# Side-chain changes in a minibinder against a DUF5675 family protein

Target, a DUF5675 family protein: MKLLMKREYGTHVTRGEISLYGKLLCKTLEPSVSSESIPCPEGLYRLECEYDENSGWHLYFEADDRRIKIRYNSVSAAKDCIVPVTCFKESMPLFTRLACRKLTDRLMDCMEEGEEVWLEIYSKSKPSTQIRWKLNPQNTLQAQEG

Starting minibinder: MKKISKENFTKKDLKFLSDPEFKEEFFEFVKKNSKEEILSFLFSIDDPLFVRAFLYYQDEVFEILKKK

Folding the sequences together gives this model.
């Protein structure tokens, strides 16, 4: 199966939406492109799951030399994380723990049945790769496509 | 006390619903929003577990909604 994550790059945060077969599953938060910790490059990633004694089962993927986690975090936008969000009200993310559980349970059920789960990250308005490269030398190696 | 009790919830659901961070966010949501906004949200998210939160905390929720 393939999830689609549409990003919208903002000044303070990167917002997004994850859908499957045209149905919205959740919204997302990521750091802004102007932060010290920029979002991973757009592209196609294979989701995996692992167990952590502190957080239990969670989803992640490898983006070059970064491990990006899909998990609950009390901070609205966290380094190397995609934070699921139920909705936004007055720019505030609501019920991120609920959104994370719902997404994780659904995708882990698919993985337990042996299905590969892919995440495609894209945007309609691509970020300026030149600005990102000038702000973060590490990003230059990753951003040949943007 | 109504018979809508904890026996109608899975162990996994009870652990989630009783989590202090979720409980705090849930009651802040109920307190800050109108009855109409709460109902609209319930229909828009279509999440059985969120509906179950209202059942799990029904006595406290009822007292809050009476004041609106």
């Amino acid at each position: 199966m393939k999830l689609l994550m549409k990003r919208e790059y903002g000044t303070h945060v990167t917002r997004g939406e994850i859908s499957l077969y045209g149905k919205l599953l959740c919204k997302t938060l990521e750091p802004s492109v102007s932060s010290e910790s920029i979002p991973c490059p757009e592209g196609l990633y294979r989701l995996e799951c692992e167990y952590d004694e502190n957080s239990g089962w969670h989803l992640y993927f490898e983006a070059d030399d970064r491990r990006i986690k899909i998990r609950y975090n009390s901070v609205s936008a966290a380094k190397d994380c995609i934070v699921p969000v139920t909705c936004f009200k007055e720019s505030m993310p609501l019920f991120t723990r609920l959104a994370c559980r719902k997404l994780t349970d659904r995708l882990m059920d698919c993985m337990e049945e042996g299905e590969e789960v892919w995440l495609e990250i894209y945007s309609k308005s691509k970020p300026s790769t030149q600005i990102r490269w000038k702000l973060n030398p590490q990003n230059t190696l990753q951003a040949q496509e943007g | 006390m109504k018979k809508i009790s904890k026996e109608n919830f899975t162990k996994k659901d009870l652990k989630f619903l009783s989590d202090p961070e979720f409980k705090e966010e849930f009651f802040e949501f109920v307190k800050k929003n109108s009855k109409e906004e709460i109902l609209s949200f319930l229909f828009s998210i279509d999440d059985p577990l969120f509906v179950r939160a209202f059942l799990y905390y029904q006595d406290e929720v009822f007292e809050i909604l009476k004041k609106k």

All structures and binding effects described here are computed predictions, not laboratory measurements.

## 1. Positions 25, 47 and 67

The binder takes lysine in place of Glu25, asparagine in place of Asp47 and glutamate in place of Lys67. Glu25, in helix 2, lies against target Phe95 and hydrogen-bonds to its backbone; loop residue Asp47 touches target Leu98; Lys67 has no steady contact. Carrying these changes, the binder forms a predicted interaction far weaker than that of the starting design. No reliable binding arrangement emerges, and no single change can be blamed.

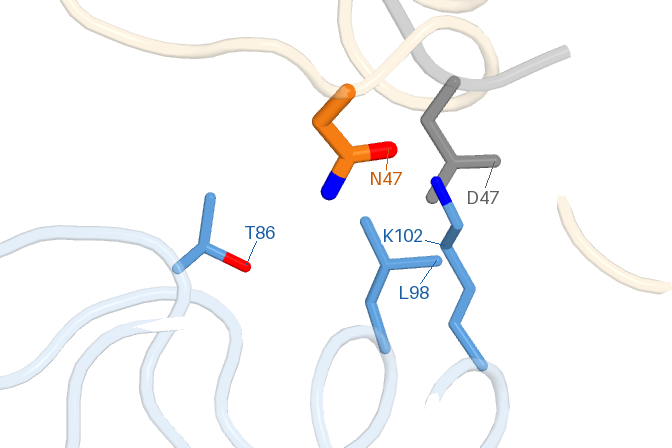
Asparagine (orange) in place of Asp47 (gray), with target Thr86, Leu98 and Lys102 (blue). Throughout, dashed lines are the polar contacts of just the one model drawn; the text goes by what most predictions agree on, which may be fewer bonds.

## 2. Positions 33 and 47

This design has aspartate in place of Asn33, which hydrogen-bonds to target Lys89, and glutamine in place of Asp47, beside target Leu98. It seems from the prediction that the variant binds less strongly than the starting design. Asp33 forms a salt bridge with Lys89, and Gln47 meets target Leu98 and Lys102. Losing a negative charge near Lys102 may outweigh the new bridge.

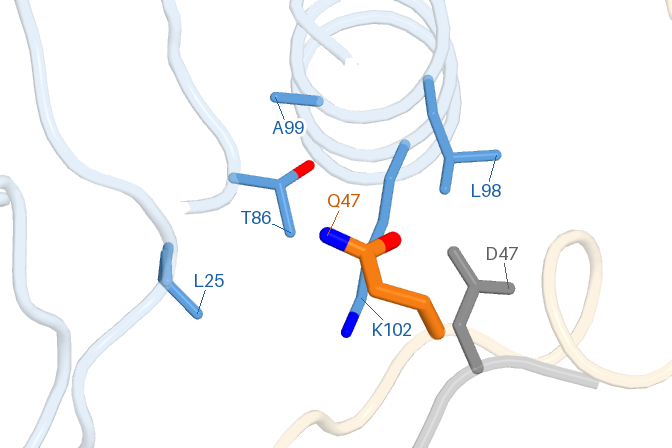
Glutamine in place of Asp47, with target Thr86, Leu98 and Lys102.

## 3. Position 49

Helix 4 receives isoleucine in place of Leu49, which rests against target Leu98 and Arg101. Following this change, the binder is predicted to bind more strongly, and Ile49 is kept.

Isoleucine only grazes target Leu98 and Lys102, but the binder shifts. Its Lys12 and Lys15 gain salt bridges with target Asp109 and Asp105, respectively, and its Phe16 reaches Lys102. Target Arg101 loses its bridge to binder Asp13 but is relieved of the like charge of Lys12. The gain probably comes from this reseating of helix 1.

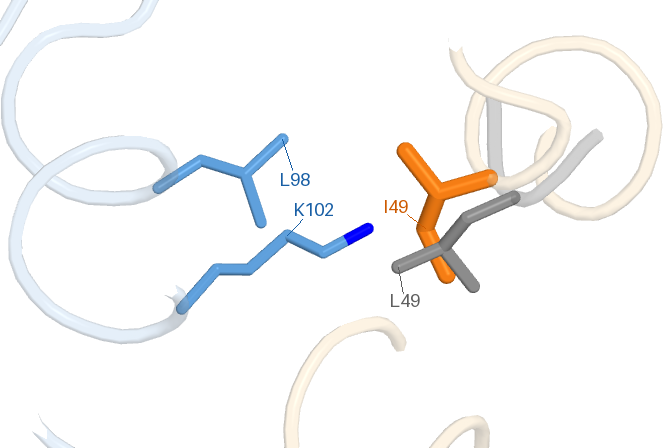
Isoleucine in place of Leu49, with target Leu98 and Lys102 and the old binder overlaid on the new pose.

## 4. Position 25

The change is arginine in place of Glu25, the hydrogen-bond partner of the target's Phe95 backbone. Carrying arginine, the binder forms a predicted interaction that roughly matches that of the best design so far. Arg25 still lies against Phe95 without the hydrogen bond, and binder Asp19 loses its salt bridge to target Arg97. The hydrogen bond thus appears dispensable here, though Glu25 stays.

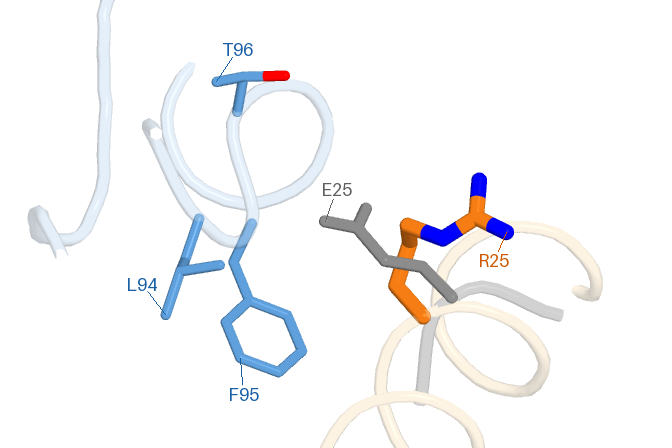
Arginine in place of Glu25, with target Leu94, Phe95 and Thr96.

## 5. Positions 16 and 25

Tyrosine stands in place of both Phe16 and Glu25. Phe16, in helix 1, touches target Leu98, Arg101, Lys102 and Asp105, while Glu25 meets target Phe95. The variant seems, as modelled, to bind less strongly than the best design so far. Tyr16 keeps the ring's contacts and hydrogen-bonds to Asp105, which loses its salt bridge with binder Lys12. Tyr25 touches Phe95 without bonding to its backbone. The lost bridge or the bulky ring at 25 could be responsible.

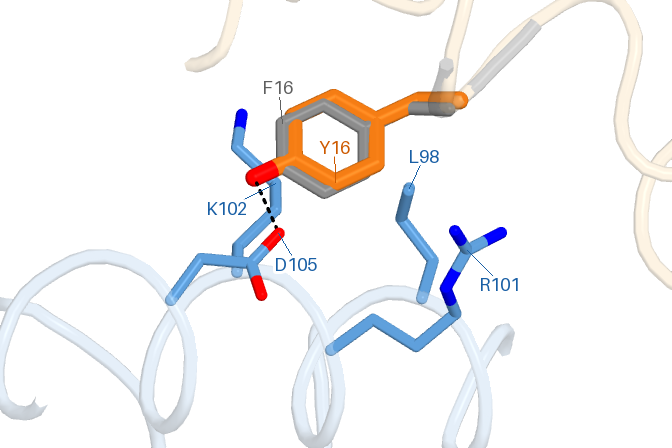
Tyrosine in place of Phe16, with target Leu98, Arg101, Lys102 and Asp105.

## 6. Positions 16 and 25

Here the binder has tryptophan in place of Phe16, which lies along the target helix from Leu98 to Asp105, and methionine in place of Glu25, beside target Phe95. Following these changes, it is predicted to bind far more weakly. Its placement is uncertain. Tryptophan may be too large for the site, but its effect cannot be separated from methionine's.

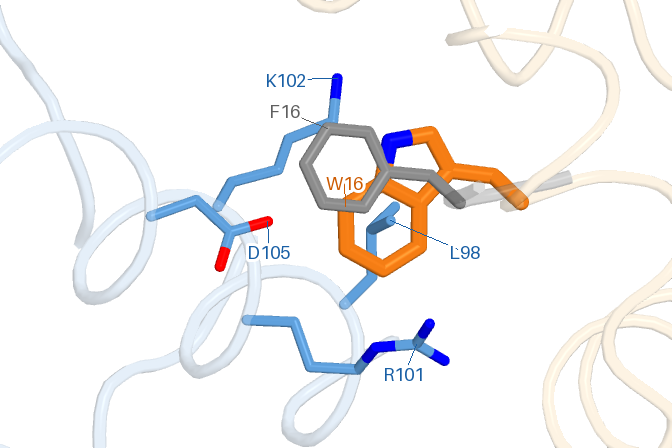
Tryptophan in place of Phe16, with target Leu98, Arg101, Lys102 and Asp105.

## 7. Positions 16, 25 and 50

The changes are isoleucine in place of Phe16, lysine in place of Glu25 and valine in place of Phe50. Phe50, in helix 4, touches target Thr86, Phe95 and Leu98, sharing Leu98 with Phe16 and Phe95 with Glu25. Carrying all three, the binder forms a computed interaction far weaker than that of the best design so far. No dependable complex results, plausibly because smaller side chains cannot cover the surface that the two rings did.

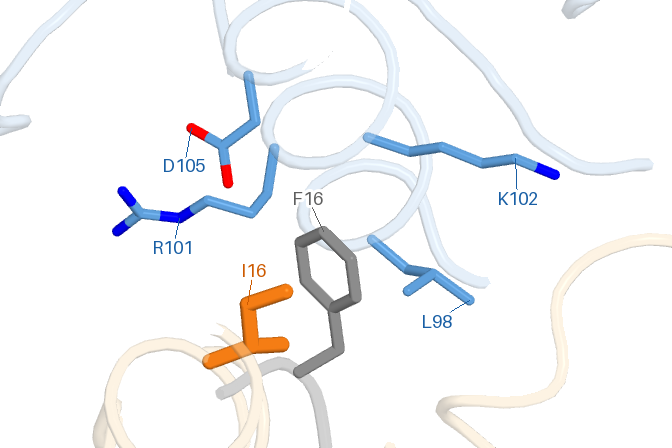
Isoleucine in place of Phe16, with target Leu98, Arg101, Lys102 and Asp105.

## 8. Positions 27, 33 and 45

This design has lysine in place of both Phe27 and Asn33, and serine in place of Ile45. Phe27 has no steady target contact, Asn33 bonds to target Lys89, and Ile45, in helix 3, touches target Thr86 and Cys87. It seems from the model that the variant binds far less strongly than the best design so far. With no settled arrangement, possible causes include repulsion from Lys89, lost nonpolar contact at 45 and a fold disturbed at 27.

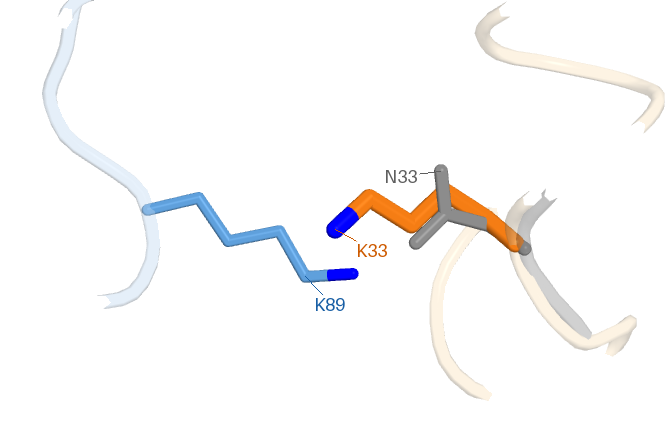
Lysine in place of Asn33, with target Lys89 and the variant overlaid on the earlier pose.

## 9. Positions 12 and 16

Helix 1 takes arginine in place of Lys12, which forms salt bridges with target Asp105 and Asp109, and tyrosine in place of Phe16, which also touches Asp105. Following these changes, the binder is expected to bind more strongly, and both are kept.

Arg12 retains the bridges and lies against Asp105, while Tyr16 hydrogen-bonds to the same aspartate. Binder Asp19 loses its bridge to target Arg97. Arginine's broad charged group may share Asp105 with tyrosine more readily than lysine does in design 5, although that design also differs at 25.

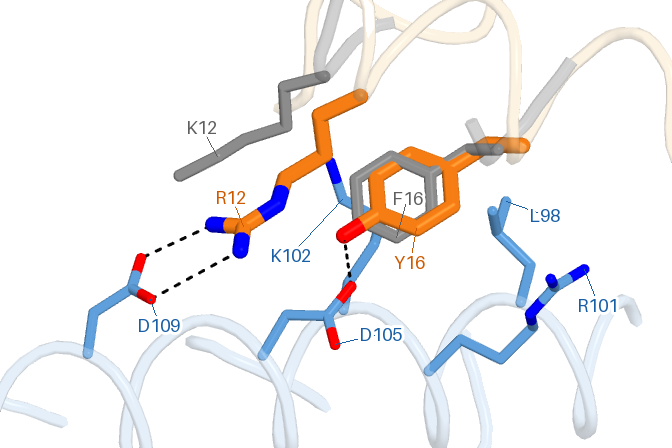
Tyrosine in place of Phe16 and arginine in place of Lys12, with target Leu98, Arg101, Lys102, Asp105 and Asp109.

## 10. Position 9

The change is isoleucine in place of Phe9, a loop residue without lasting target contact. Carrying it, the binder forms a predicted interaction about equal to that of the best design so far. Although binder Phe29 gains contact with target Leu94, Ile9 stays off the interface, which probably explains the indifference. Phe9 remains.

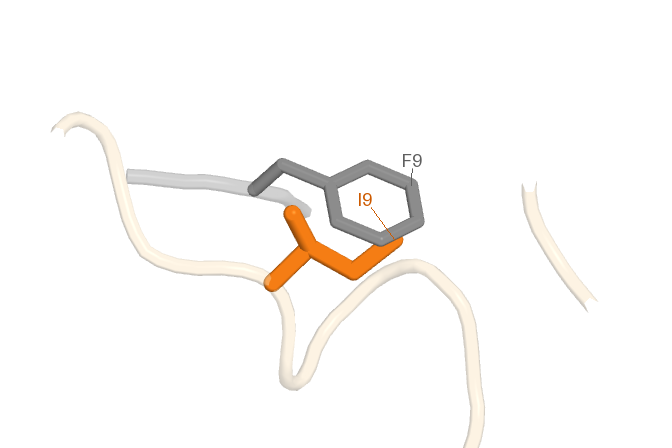
Isoleucine in place of Phe9, with no target residue near enough to show.

## 11. Positions 16 and 45

Phenylalanine returns in place of Tyr16, which hydrogen-bonds to target Asp105, together with histidine in place of Ile45, which now just brushes target Thr86 and Cys87. The variant seems, by prediction, to bind far less strongly than the best design so far. It cannot be placed with confidence. Since earlier designs accommodate Phe16, suspicion falls mainly on the polar histidine ring.

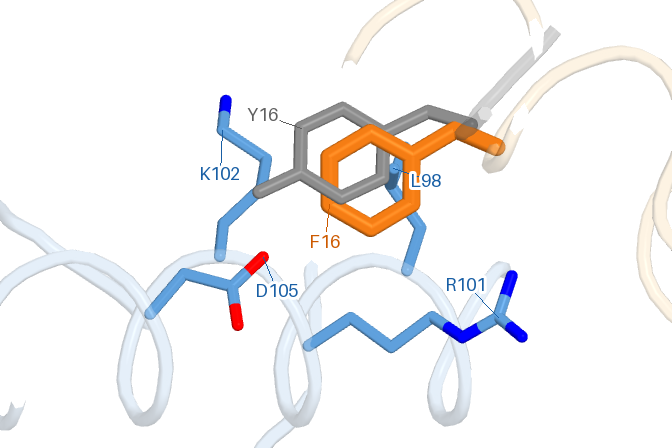
Phenylalanine in place of Tyr16, with target Leu98, Arg101, Lys102 and Asp105.

## 12. Position 22

Helix 2 receives arginine in place of Phe22, which sits against target Phe95 and Leu98. Following this change alone, the binder is predicted to bind far more weakly. No convincing complex forms. The likely reason is that a charge replaces a ring on a hydrophobic patch, close to the target's positive Arg97 and Arg101.

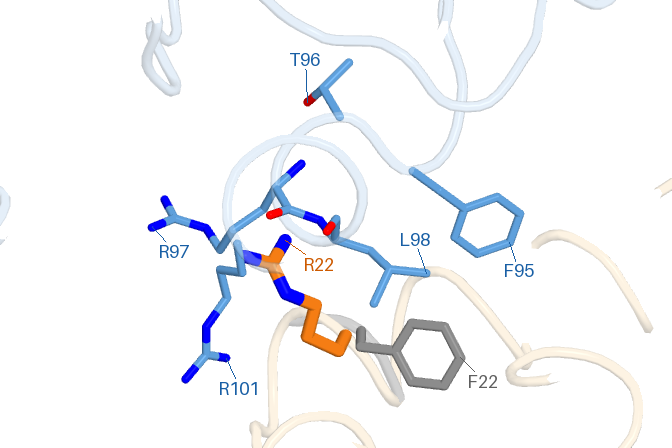
Arginine in place of Phe22, overlaid on the earlier pose, with target Phe95, Arg97, Leu98 and Arg101.

## 13. Position 32

This design has glutamate in place of Lys32, a helix 2 residue with no regular target partner. Carrying it, the binder forms a modelled interaction comparable to that of the best design so far. Glu32 only skims target Lys89, apparently too lightly for the opposite charges to help, and binder Phe41 gains contact with target Phe95. The change is not kept.

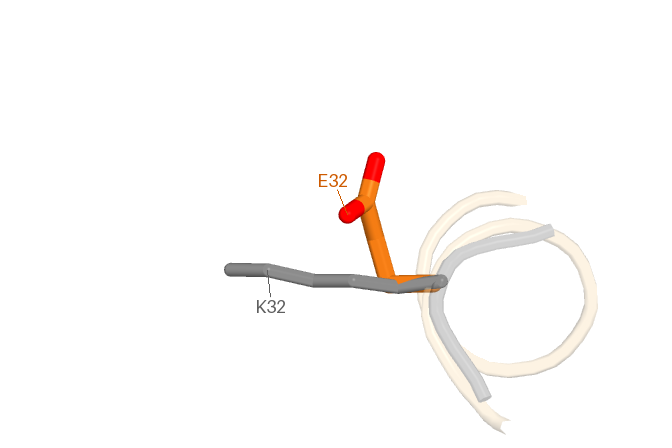
Glutamate in place of Lys32, with no target residue near enough to show.

## 14. Positions 13, 15 and 45

The binder takes glutamate in place of Asp13, serine in place of Lys15 and valine in place of Ile45. Asp13 now lacks a steady contact, Lys15 pairs with target Asp105, and Ile45 grazes target Thr86 and Cys87. It seems from the prediction that this variant binds more strongly than the best design so far, and all three changes are kept.

Ser15 hydrogen-bonds to target Arg101, including through the backbone, Val45 settles against Thr86 and Cys87, and Glu13 finds no partner. Binder Asp19 regains its bridge to target Arg97, and binder Phe29 reaches target Leu94. Less positive charge near Arg101 and a closer fit at 45 may both contribute.

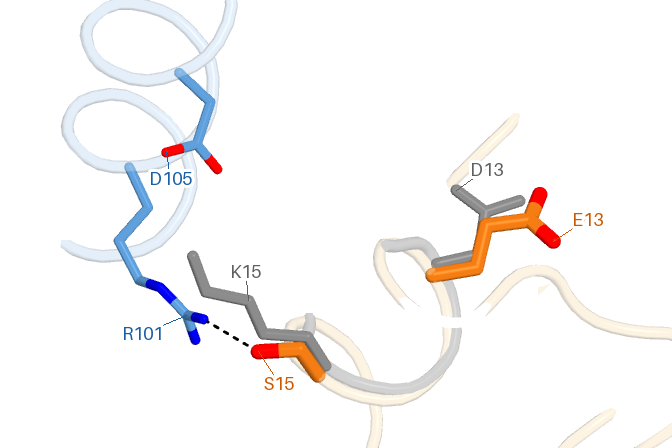
Serine in place of Lys15 and glutamate in place of Asp13, with target Arg101 and Asp105.

## 15. Position 50

The change is isoleucine in place of Phe50, whose ring spans target Thr86, Phe95 and Leu98. Following it, the binder is computed to bind more weakly. Ile50 keeps Phe95 and Leu98 but misses Thr86. Binder Val45 also leaves Thr86, and binder Phe41 leaves Phe95. Despite some new contacts elsewhere, the smaller side chain seems unable to hold this cluster together.

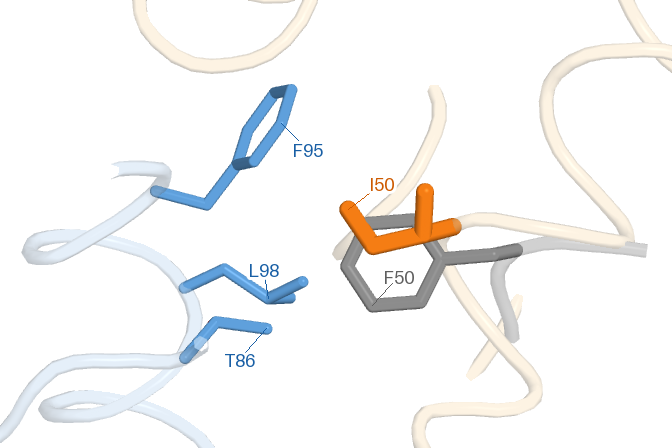
Isoleucine in place of Phe50, with target Thr86, Phe95 and Leu98.

## 16. Position 25

This design has tryptophan in place of Glu25, which touches target Phe95 and bonds to its backbone. Carrying tryptophan, the binder forms a predicted interaction far weaker than that of the best design so far. Trp25 lies against target Leu94 and Phe95, but the binder shifts, and target Arg101 loses the backbone hydrogen bond with binder Ser15 and the salt bridge with binder Asp19. Because arginine is tolerated at 25, rigid bulk is a likelier cause than the missing bond to Phe95.

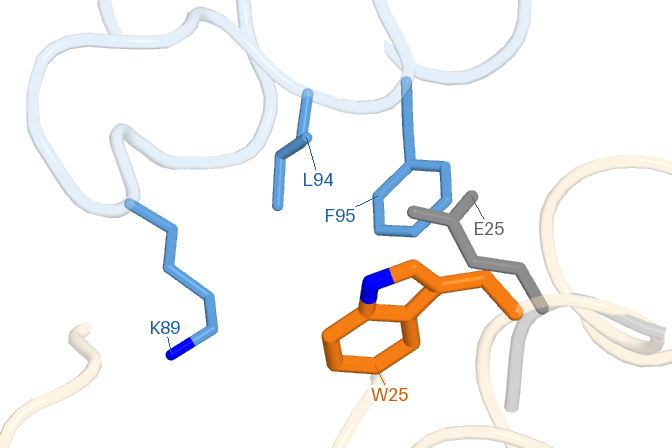
Tryptophan in place of Glu25, with target Lys89, Leu94 and Phe95 and the old binder overlaid on the new pose.

## 17. Positions 26, 37 and 49

The changes are alanine in place of Phe26, glutamine in place of Glu37 and leucine in place of Ile49. Phe26 brushes target Phe95, Glu37 forms a salt bridge with target Lys89, and Ile49 grazes target Leu98 and Lys102. As modelled, the variant seems to bind less strongly than the best design so far. Ala26 and Leu49 meet those partners more fully, but Gln37 scarcely reaches Lys89, and binder Asp19 leaves target Arg97. The lost salt bridges may outweigh the closer packing.

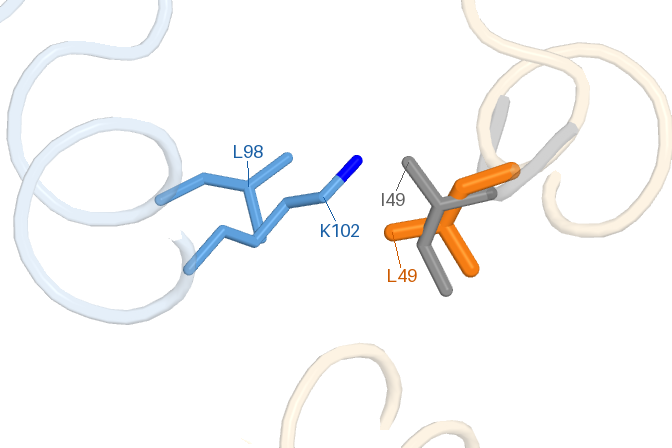
Leucine in place of Ile49, with target Leu98 and Lys102.

## 18. Positions 1 and 28

The binder takes leucine in place of Met1 and asparagine in place of Glu28, neither in steady contact with the target. Following these changes, it is predicted to bind about as strongly as before, and they are not kept. Binder Tyr16 adds packing against target Asp105, but both new residues remain off the interface, presumably why little changes.

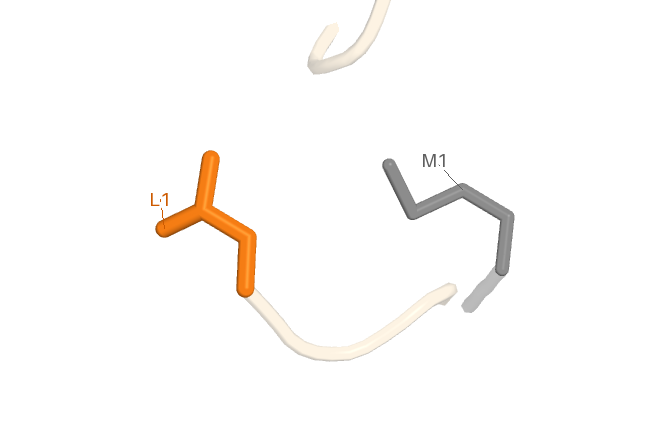
Leucine in place of Met1, with the old binder overlaid on the new pose and no target residue nearby.

## What the target favors

Design 14 is the best overall and is predicted to bind far more strongly than the starting design. It carries Arg12, Glu13, Ser15, Tyr16, Val45 and Ile49.

Final sequence: MKKISKENFTKRELSYLSDPEFKEEFFEFVKKNSKEEILSFLFSVDDPIFVRAFLYYQDEVFEILKKK

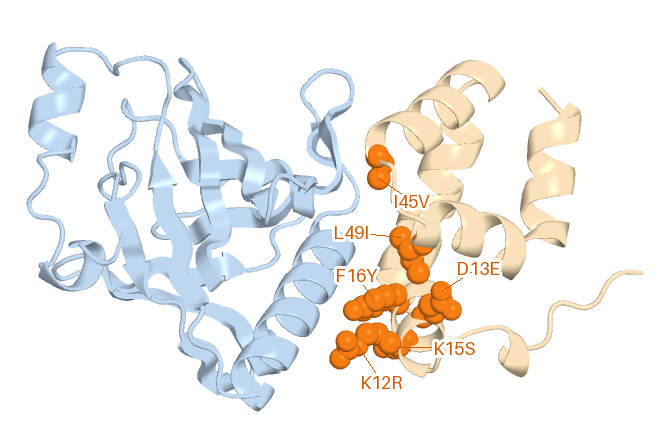
The final complex, with the target pale blue, the binder pale orange and the changed side chains as orange spheres.

The predictions favor an aromatic center, with binder Phe22 and Phe50 covering target Phe95 and Leu98, supported by binder Phe29 and Phe41. Compact, branched nonpolar residues suit the margins: valine at 45 against target Thr86 and Cys87, and isoleucine at 49, which seems to influence how the binder sits.

Around this center they favor complementary polar groups. Binder Arg12 and Tyr16 together engage target Asp105, with Arg12 also reaching Asp109, and binder Ser15 bonds to target Arg101. The binder's acidic Asp19, Glu21, Glu37 and Asp47 face a basic rim formed by target Lys89, Arg97, Arg101 and Lys102.

The clearest things to avoid are arginine at 22, shrinking Phe50 and tryptophan at 25. Less certainly, because they are tested only in combination, the predictions disfavor tryptophan or isoleucine at 16, polar residues at 45 and removal of the negative charge at 37 or 47.